An aspartate on one of the target's helices was the landmark of this site, a negative charge set among methionine, tyrosine and leucine side chains. The target was a HicB-like antitoxin domain-containing protein from Companilactobacillus, and the binder was a 118-residue nanobody.

Target sequence: MKLIYPIVITQTADKAVPYLVEIPDFNGKTQGTSIFNAIQMARDYINLKVTDLEDNHKPIPDSNYYLPSINKPDIATLIDVDTTKYSKFE

Starting nanobody: EVQLQESGGGLVQAGGSLRLSCAASGSMSNAANAGWYRQAPGKQREVVAVISYSGFTNYVDSVKGRFTISRDNAKNTVYLQMNSLKPEDTAVYYCNVWNPFKWGDSEWGKGTLVTVSS

Modelled complex:
């Protein structure tokens, strides 16, 4: 299943969470050690959530192409997700 | 609810090795992201290593090549293999998870102390 969702990446002063990732359509949060890693972690988070919803026959949020409003220097971006590709890594 | 317990810390000489374990109760095998973190005396807690559900790993530069994060879904456990330990690795080590099946942030455990003597 191919889906698209926005995420927001915030650099924090907390060294345990250098980059906080918010995933609004899932009310989710994750982290990254860099912006690149934050994007990897977000895609993986969404794949797990969508796969669980599919397996439990629950509704999956529709793709969302709207970037939320952010304050600089936060980053808003769209994440492509393909659940058929991520099931291959477990 | 996911509950976390760190273990495997202790006193070790520089150049030695330790393997930390993070045992989770509940649905740890479904945790999207896990990490190991450390807090030295008088310092902020900092990320050391992260692992995604599908097995992507990342490390801070100070531990690359020496530390390996891994997970065992059958045991609901996340590990940190620490090799070539240095005195600057002395800290309380914590695990934590970002579970997509729970609302809100994960809570920190009590940690496990690692002391590396010169």

All structures and outcomes here were computed, and none was measured at the bench. Numbering runs sequentially along each chain, without an antibody scheme. Each variant put one replacement into the running best, initially the starting nanobody.

## Variant 1: p.Trp103Asn

The binder's Trp103, in CDR3, had no lasting contact with the target. The p.Trp103Asn change was predicted to be neutral for binding and was not kept. Asparagine only grazed the target's Asn27 and Gly28, so there was probably little to gain or lose.

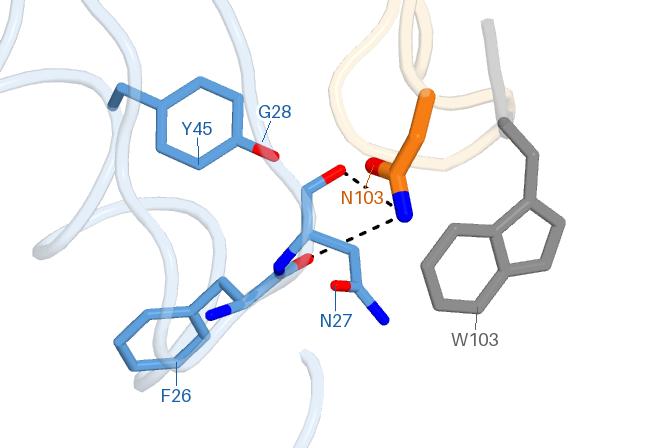
Close-up of p.Trp103Asn with target Phe26, Asn27, Gly28 and Tyr45, showing the old side chain in gray, the new one in orange and target residues in blue. Here and below, any dashes link polar atoms that lie close in one sampled model; the text counts only contacts that most of the models share.

## Variant 2: p.Trp98Leu

Also in CDR3, Trp98 lay across the target's strand residues Lys29, Thr30 and Gln31. Against the running best, the predicted outcome for p.Trp98Leu was a loss. Leucine reached only Gln31, suggesting that it was too small to cover the strand as the indole ring had in this pose.

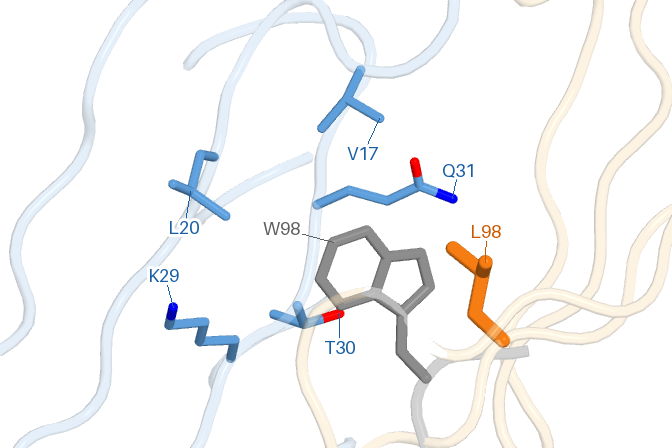
Close-up of p.Trp98Leu with target Lys29, Thr30 and Gln31.

## Variant 3: p.Trp98Gln

Here polar glutamine replaced the same ring, which spanned target Lys29 to Gln31. The model estimated that p.Trp98Gln sharply diminished binding. It could not place the nanobody reliably, leaving no contacts to interpret.

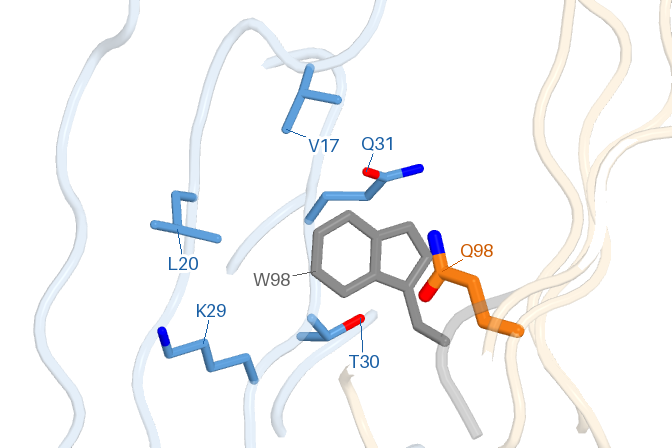
Close-up of p.Trp98Gln with target Lys29, Thr30 and Gln31.

## Variant 4: p.Asn58Asp

Asn58, in CDR2, hydrogen-bonded to the target's Thr33 and rested against its Asn37. In the prediction, p.Asn58Asp favored binding, and this variant became the running best. Aspartate preserved both contacts, while the binder's Ser52 lost touch with target Met41. A carboxylate may accept the threonine's hydrogen bond more strongly than an amide of the same size, though the contacts alone did not show that.

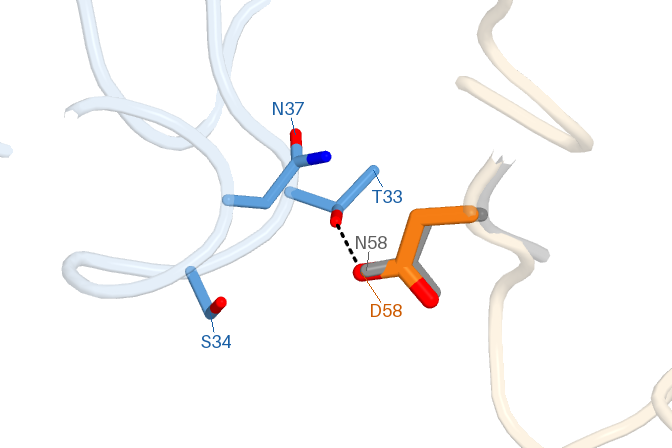
Close-up of p.Asn58Asp with target Thr33, Ser34 and Asn37.

## Variant 5: p.Trp98Gln with Asp58

With Asp58 in place, the binder's Trp98 touched target Val17 and Leu20 as well as Lys29 to Gln31. This time the p.Trp98Gln change was predicted to be neutral, and tryptophan stayed. Glutamine hydrogen-bonded to target Thr30 and touched Tyr45, while the binder's Pro100 and Phe101 gained contacts with target Lys49 and Asp52, respectively. CDR3 apparently found another way to sit, so the ring's value seemed to depend on the rest of the design.

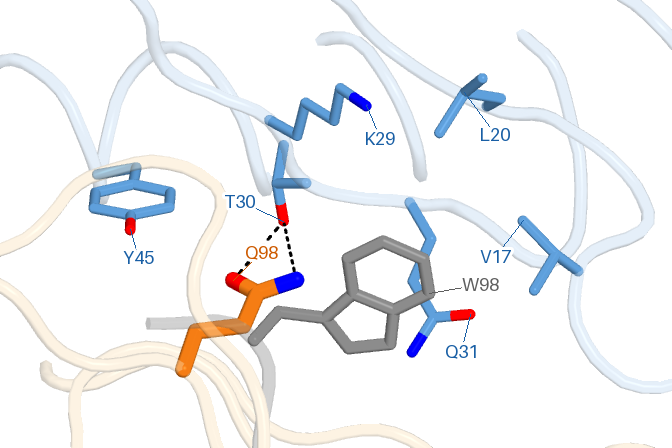
Close-up of p.Trp98Gln with target Val17, Leu20, Lys29, Thr30, Gln31 and Tyr45.

## Variant 6: p.Ser52Tyr

Ser52, in CDR2, sat against the landmark aspartate, target Asp44, and hydrogen-bonded to it. The computed outcome for p.Ser52Tyr was a large loss relative to the running best. No trustworthy binding mode emerged. Tyrosine also has a hydroxyl, but its ring probably could not fit so close to the helix.

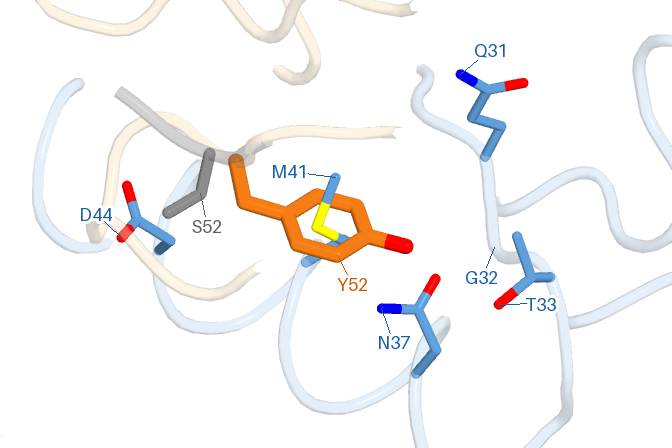
Close-up of p.Ser52Tyr, overlaid on the earlier design's pose, with target Thr33, Asn37, Met41 and Asp44.

## Variant 7: p.Phe101Met

Phe101, in CDR3, leaned on the target's Lys49. The model estimated that p.Phe101Met left binding about unchanged, and it was not adopted. Methionine found no regular partner. The binder's Trp98 lost target Lys29 while its Trp103 picked up Val17, again suggesting a loop that could trade contacts cheaply.

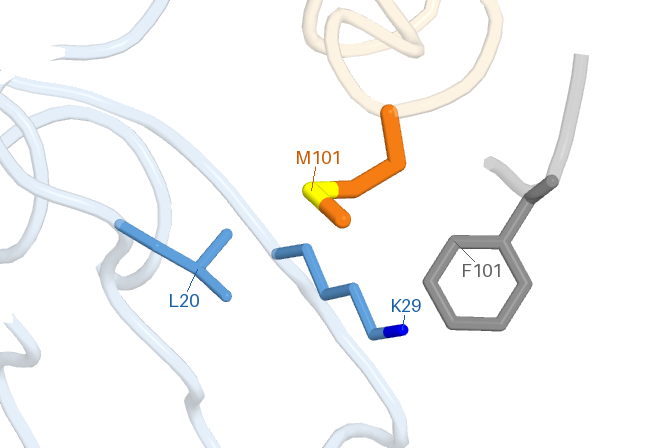
Close-up of p.Phe101Met, with the old binder overlaid on the new pose, showing target Leu20 and Lys29.

## Variant 8: p.Ala31Ile

Ala31, in CDR1, just brushed the target's Leu48. Placing p.Ala31Ile there was predicted to favor binding, so it joined Asp58 in the running best. Isoleucine itself made no persistent target contact. Elsewhere, the binder's Trp103 reached target Val17, and its Gln44 lost a hydrogen bond to the target's Lys15 backbone. These shifts did not clearly explain the gain, although a branched side chain might have steadied CDR1.

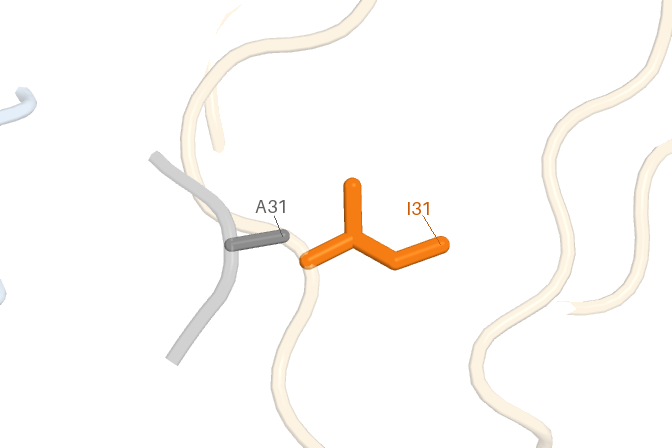
Close-up of p.Ala31Ile, with no target residue near enough to be drawn.

## Variant 9: p.Met28Ile

Met28, also in CDR1, did not consistently touch the target. The p.Met28Ile change was neutral for predicted binding and was left out. Isoleucine stayed clear too. Gains elsewhere, including binder Pro100 against target Tyr45 and Leu48, may have offset losses such as the hydrogen bond from binder Tyr53's backbone to target Asp44.

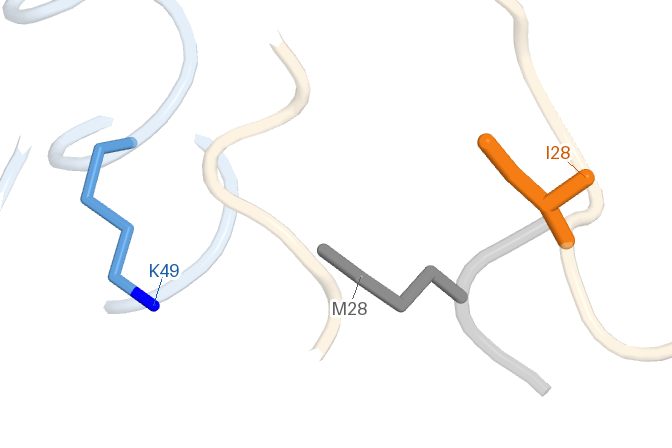
Close-up of p.Met28Ile with target Lys49.

## Variant 10: p.Ala32Val

The methyl group of Ala32, in CDR1, rested on the target's Tyr45. Compared with the running best, p.Ala32Val was a predicted loss. Valine kept that contact and added target Leu48, so more contact did not mean a better design. Its branching may have crowded the loop against the helix.

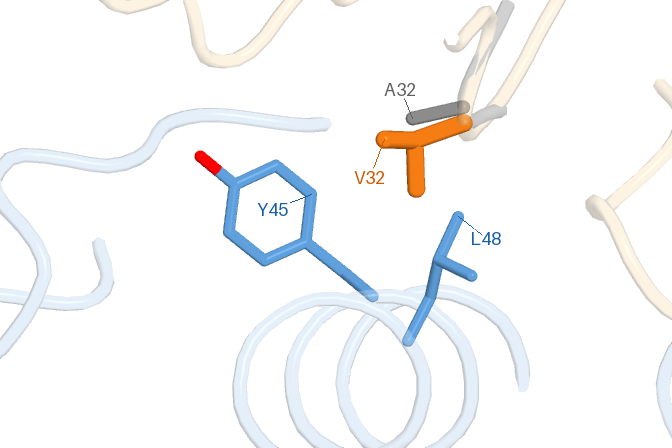
Close-up of p.Ala32Val with target Tyr45 and Leu48.

## Variant 11: p.Ser54Leu

Ser54, in CDR2, hydrogen-bonded to target Asp44 through both backbone and side chain, and touched target Tyr86. The model estimated that p.Ser54Leu greatly diminished binding. Leucine retained the backbone bond and the Tyr86 contact, but put hydrocarbon against the carboxylate where a hydroxyl had been. The binder's Asn33 also lost its hydrogen bonds to target Thr30 and Met41, suggesting a disturbance that spread into CDR1.

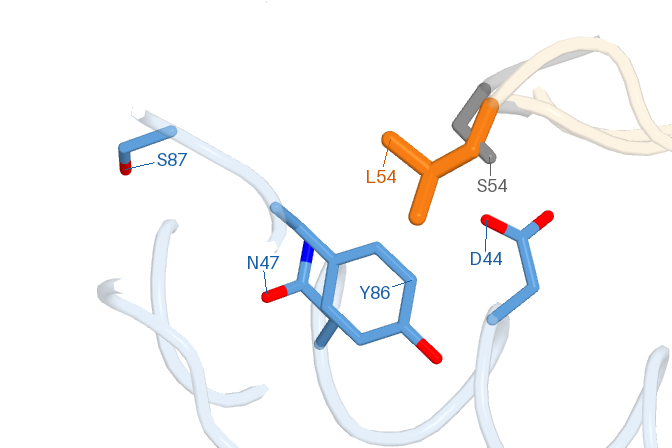
Close-up of p.Ser54Leu with target Asp44, Asn47, Tyr86 and Ser87.

## Variant 12: p.Ser54Met

Methionine next replaced the same serine, with its two bonds to target Asp44 and its contact with Tyr86. In the model, p.Ser54Met disfavored binding. Like leucine, methionine touched both target residues and kept only the backbone bond. The missing hydroxyl was the likely shared cost, and a more flexible chain may explain why the other contacts survived here.

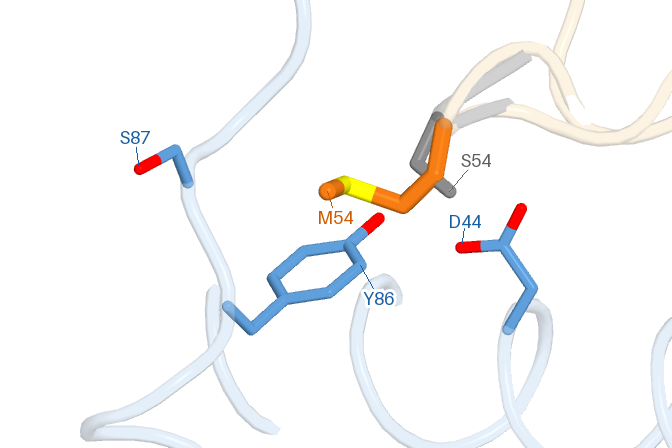
Close-up of p.Ser54Met with target Asp44, Tyr86 and Ser87.

## Variant 13: p.Asn33Leu

Asn33, in CDR1, bridged a target strand and helix, hydrogen-bonding to Thr30 and the Met41 backbone while lying against Met41. The p.Asn33Leu change was predicted to hurt binding. Leucine touched target Gln31 and Met41 but made neither bond. Similar bulk apparently could not substitute for the amide, even though the binder's Gln44 gained hydrogen bonds elsewhere.

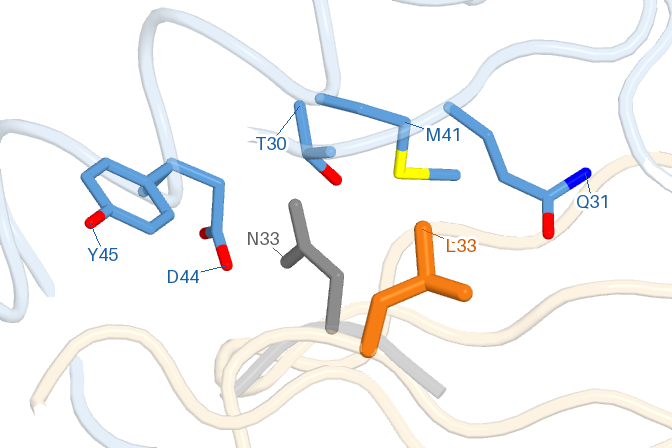
Close-up of p.Asn33Leu with target Thr30, Gln31 and Met41.

## Variant 14: p.Asp58Glu

The binder's Asp58 still hydrogen-bonded to target Thr33 and contacted Asn37. The modelled outcome for p.Asp58Glu, set against the running best, was a loss. Glutamate stayed against Asn37 but gave up the Thr33 bond. With the charge unchanged, the extra methylene probably carried the carboxylate out of position.

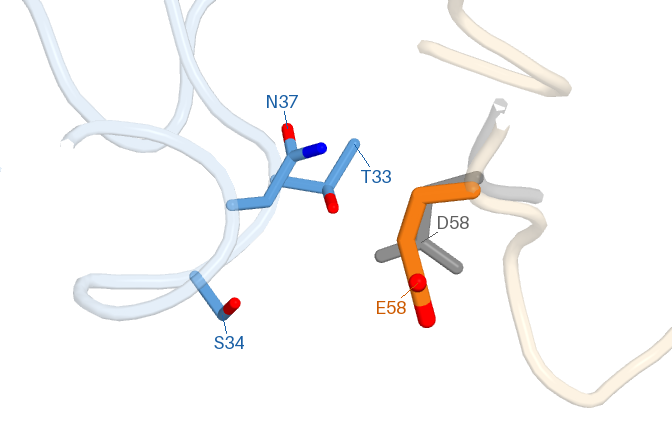
Close-up of p.Asp58Glu with target Thr33, Ser34 and Asn37.

## Variant 15: p.Asn33Ser

A smaller polar residue replaced the binder's Asn33, the bridge between target Thr30 and the Met41 backbone. The model estimated that p.Asn33Ser diminished binding. Serine only skimmed those two residues and bonded to neither. Together with the leucine result, this suggested that the position needed both reach and hydrogen-bonding groups.

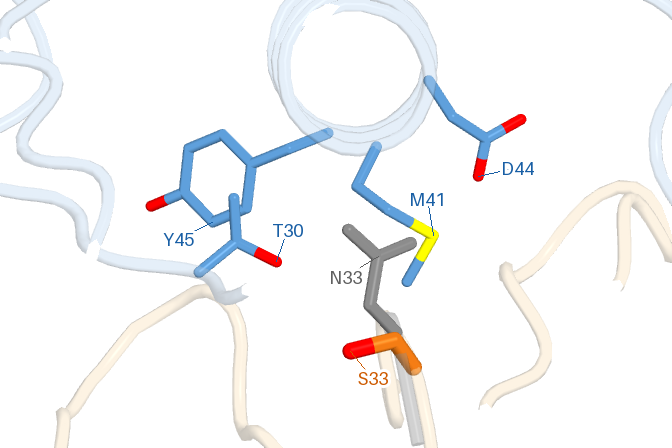
Close-up of p.Asn33Ser with target Thr30 and Met41.

## Variant 16: p.Ser52Ala

This replacement removed the hydroxyl through which the binder's Ser52 bonded to target Asp44. The prediction was that p.Ser52Ala disfavored binding. Alanine still touched Asp44 without bonding to it, and the binder's Asn33 lost its bond to the target's Met41 backbone. New contacts from binder Phe56 to target Gln40 and Met41 apparently did not compensate. Given the tyrosine result, smallness and a hydroxyl both seemed to matter.

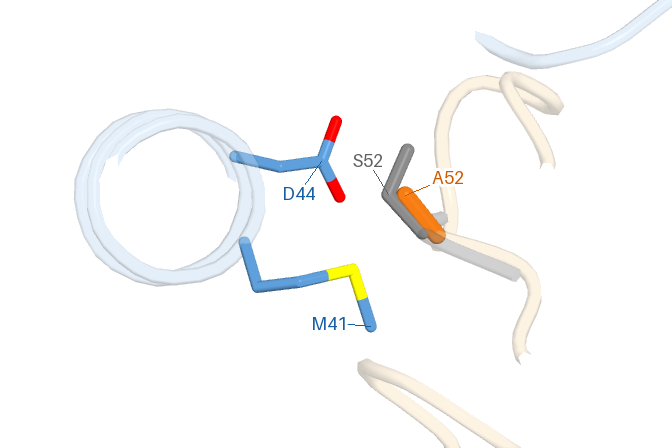
Close-up of p.Ser52Ala with target Met41 and Asp44.

## The resulting design and its target

The overall best carried p.Asn58Asp and p.Ala31Ile. It was predicted to bind far better than the starting nanobody, with a confidently modelled interface.

Final sequence: EVQLQESGGGLVQAGGSLRLSCAASGSMSNIANAGWYRQAPGKQREVVAVISYSGFTDYVDSVKGRFTISRDNAKNTVYLQMNSLKPEDTAVYYCNVWNPFKWGDSEWGKGTLVTVSS

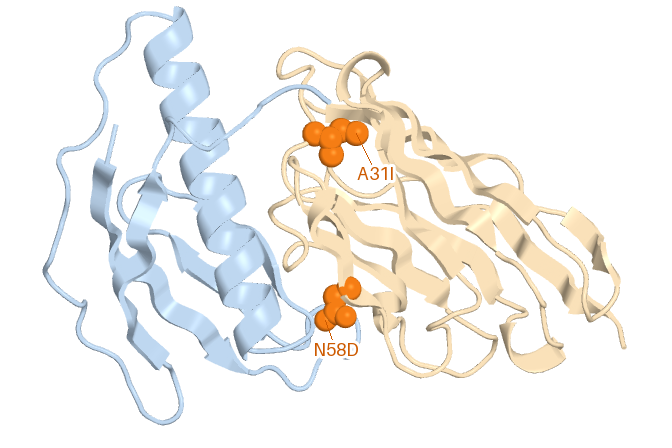
The whole final complex, with the target in pale blue, the binder in pale orange and the side chains that differ from the start as orange spheres.

The predictions favored short, precisely placed polar side chains on the binder: serines at 52 and 54 for target Asp44, asparagine at 33 for target Thr30 and the Met41 backbone, and aspartate at 58 for target Thr33. In CDR1 they also preferred a small alanine at 32, against target Tyr45, and isoleucine at 31, for reasons that remained unclear.

The binder's framework supplied further contacts that no replacement tested. Its Tyr37 bonded to target Gln31, and its Arg45 and Val47 paired backbone to backbone with target Ala16 and Lys15, respectively. CDR3 was less settled. Its Trp98 mattered in the starting design, yet only Trp103 kept a contact in the final model, with target Val17.

The changes to avoid, according to the predictions, were bulky or nonpolar side chains facing target Asp44, extra bulk at binder position 32, a longer acid at 58, and losing the amide at 33.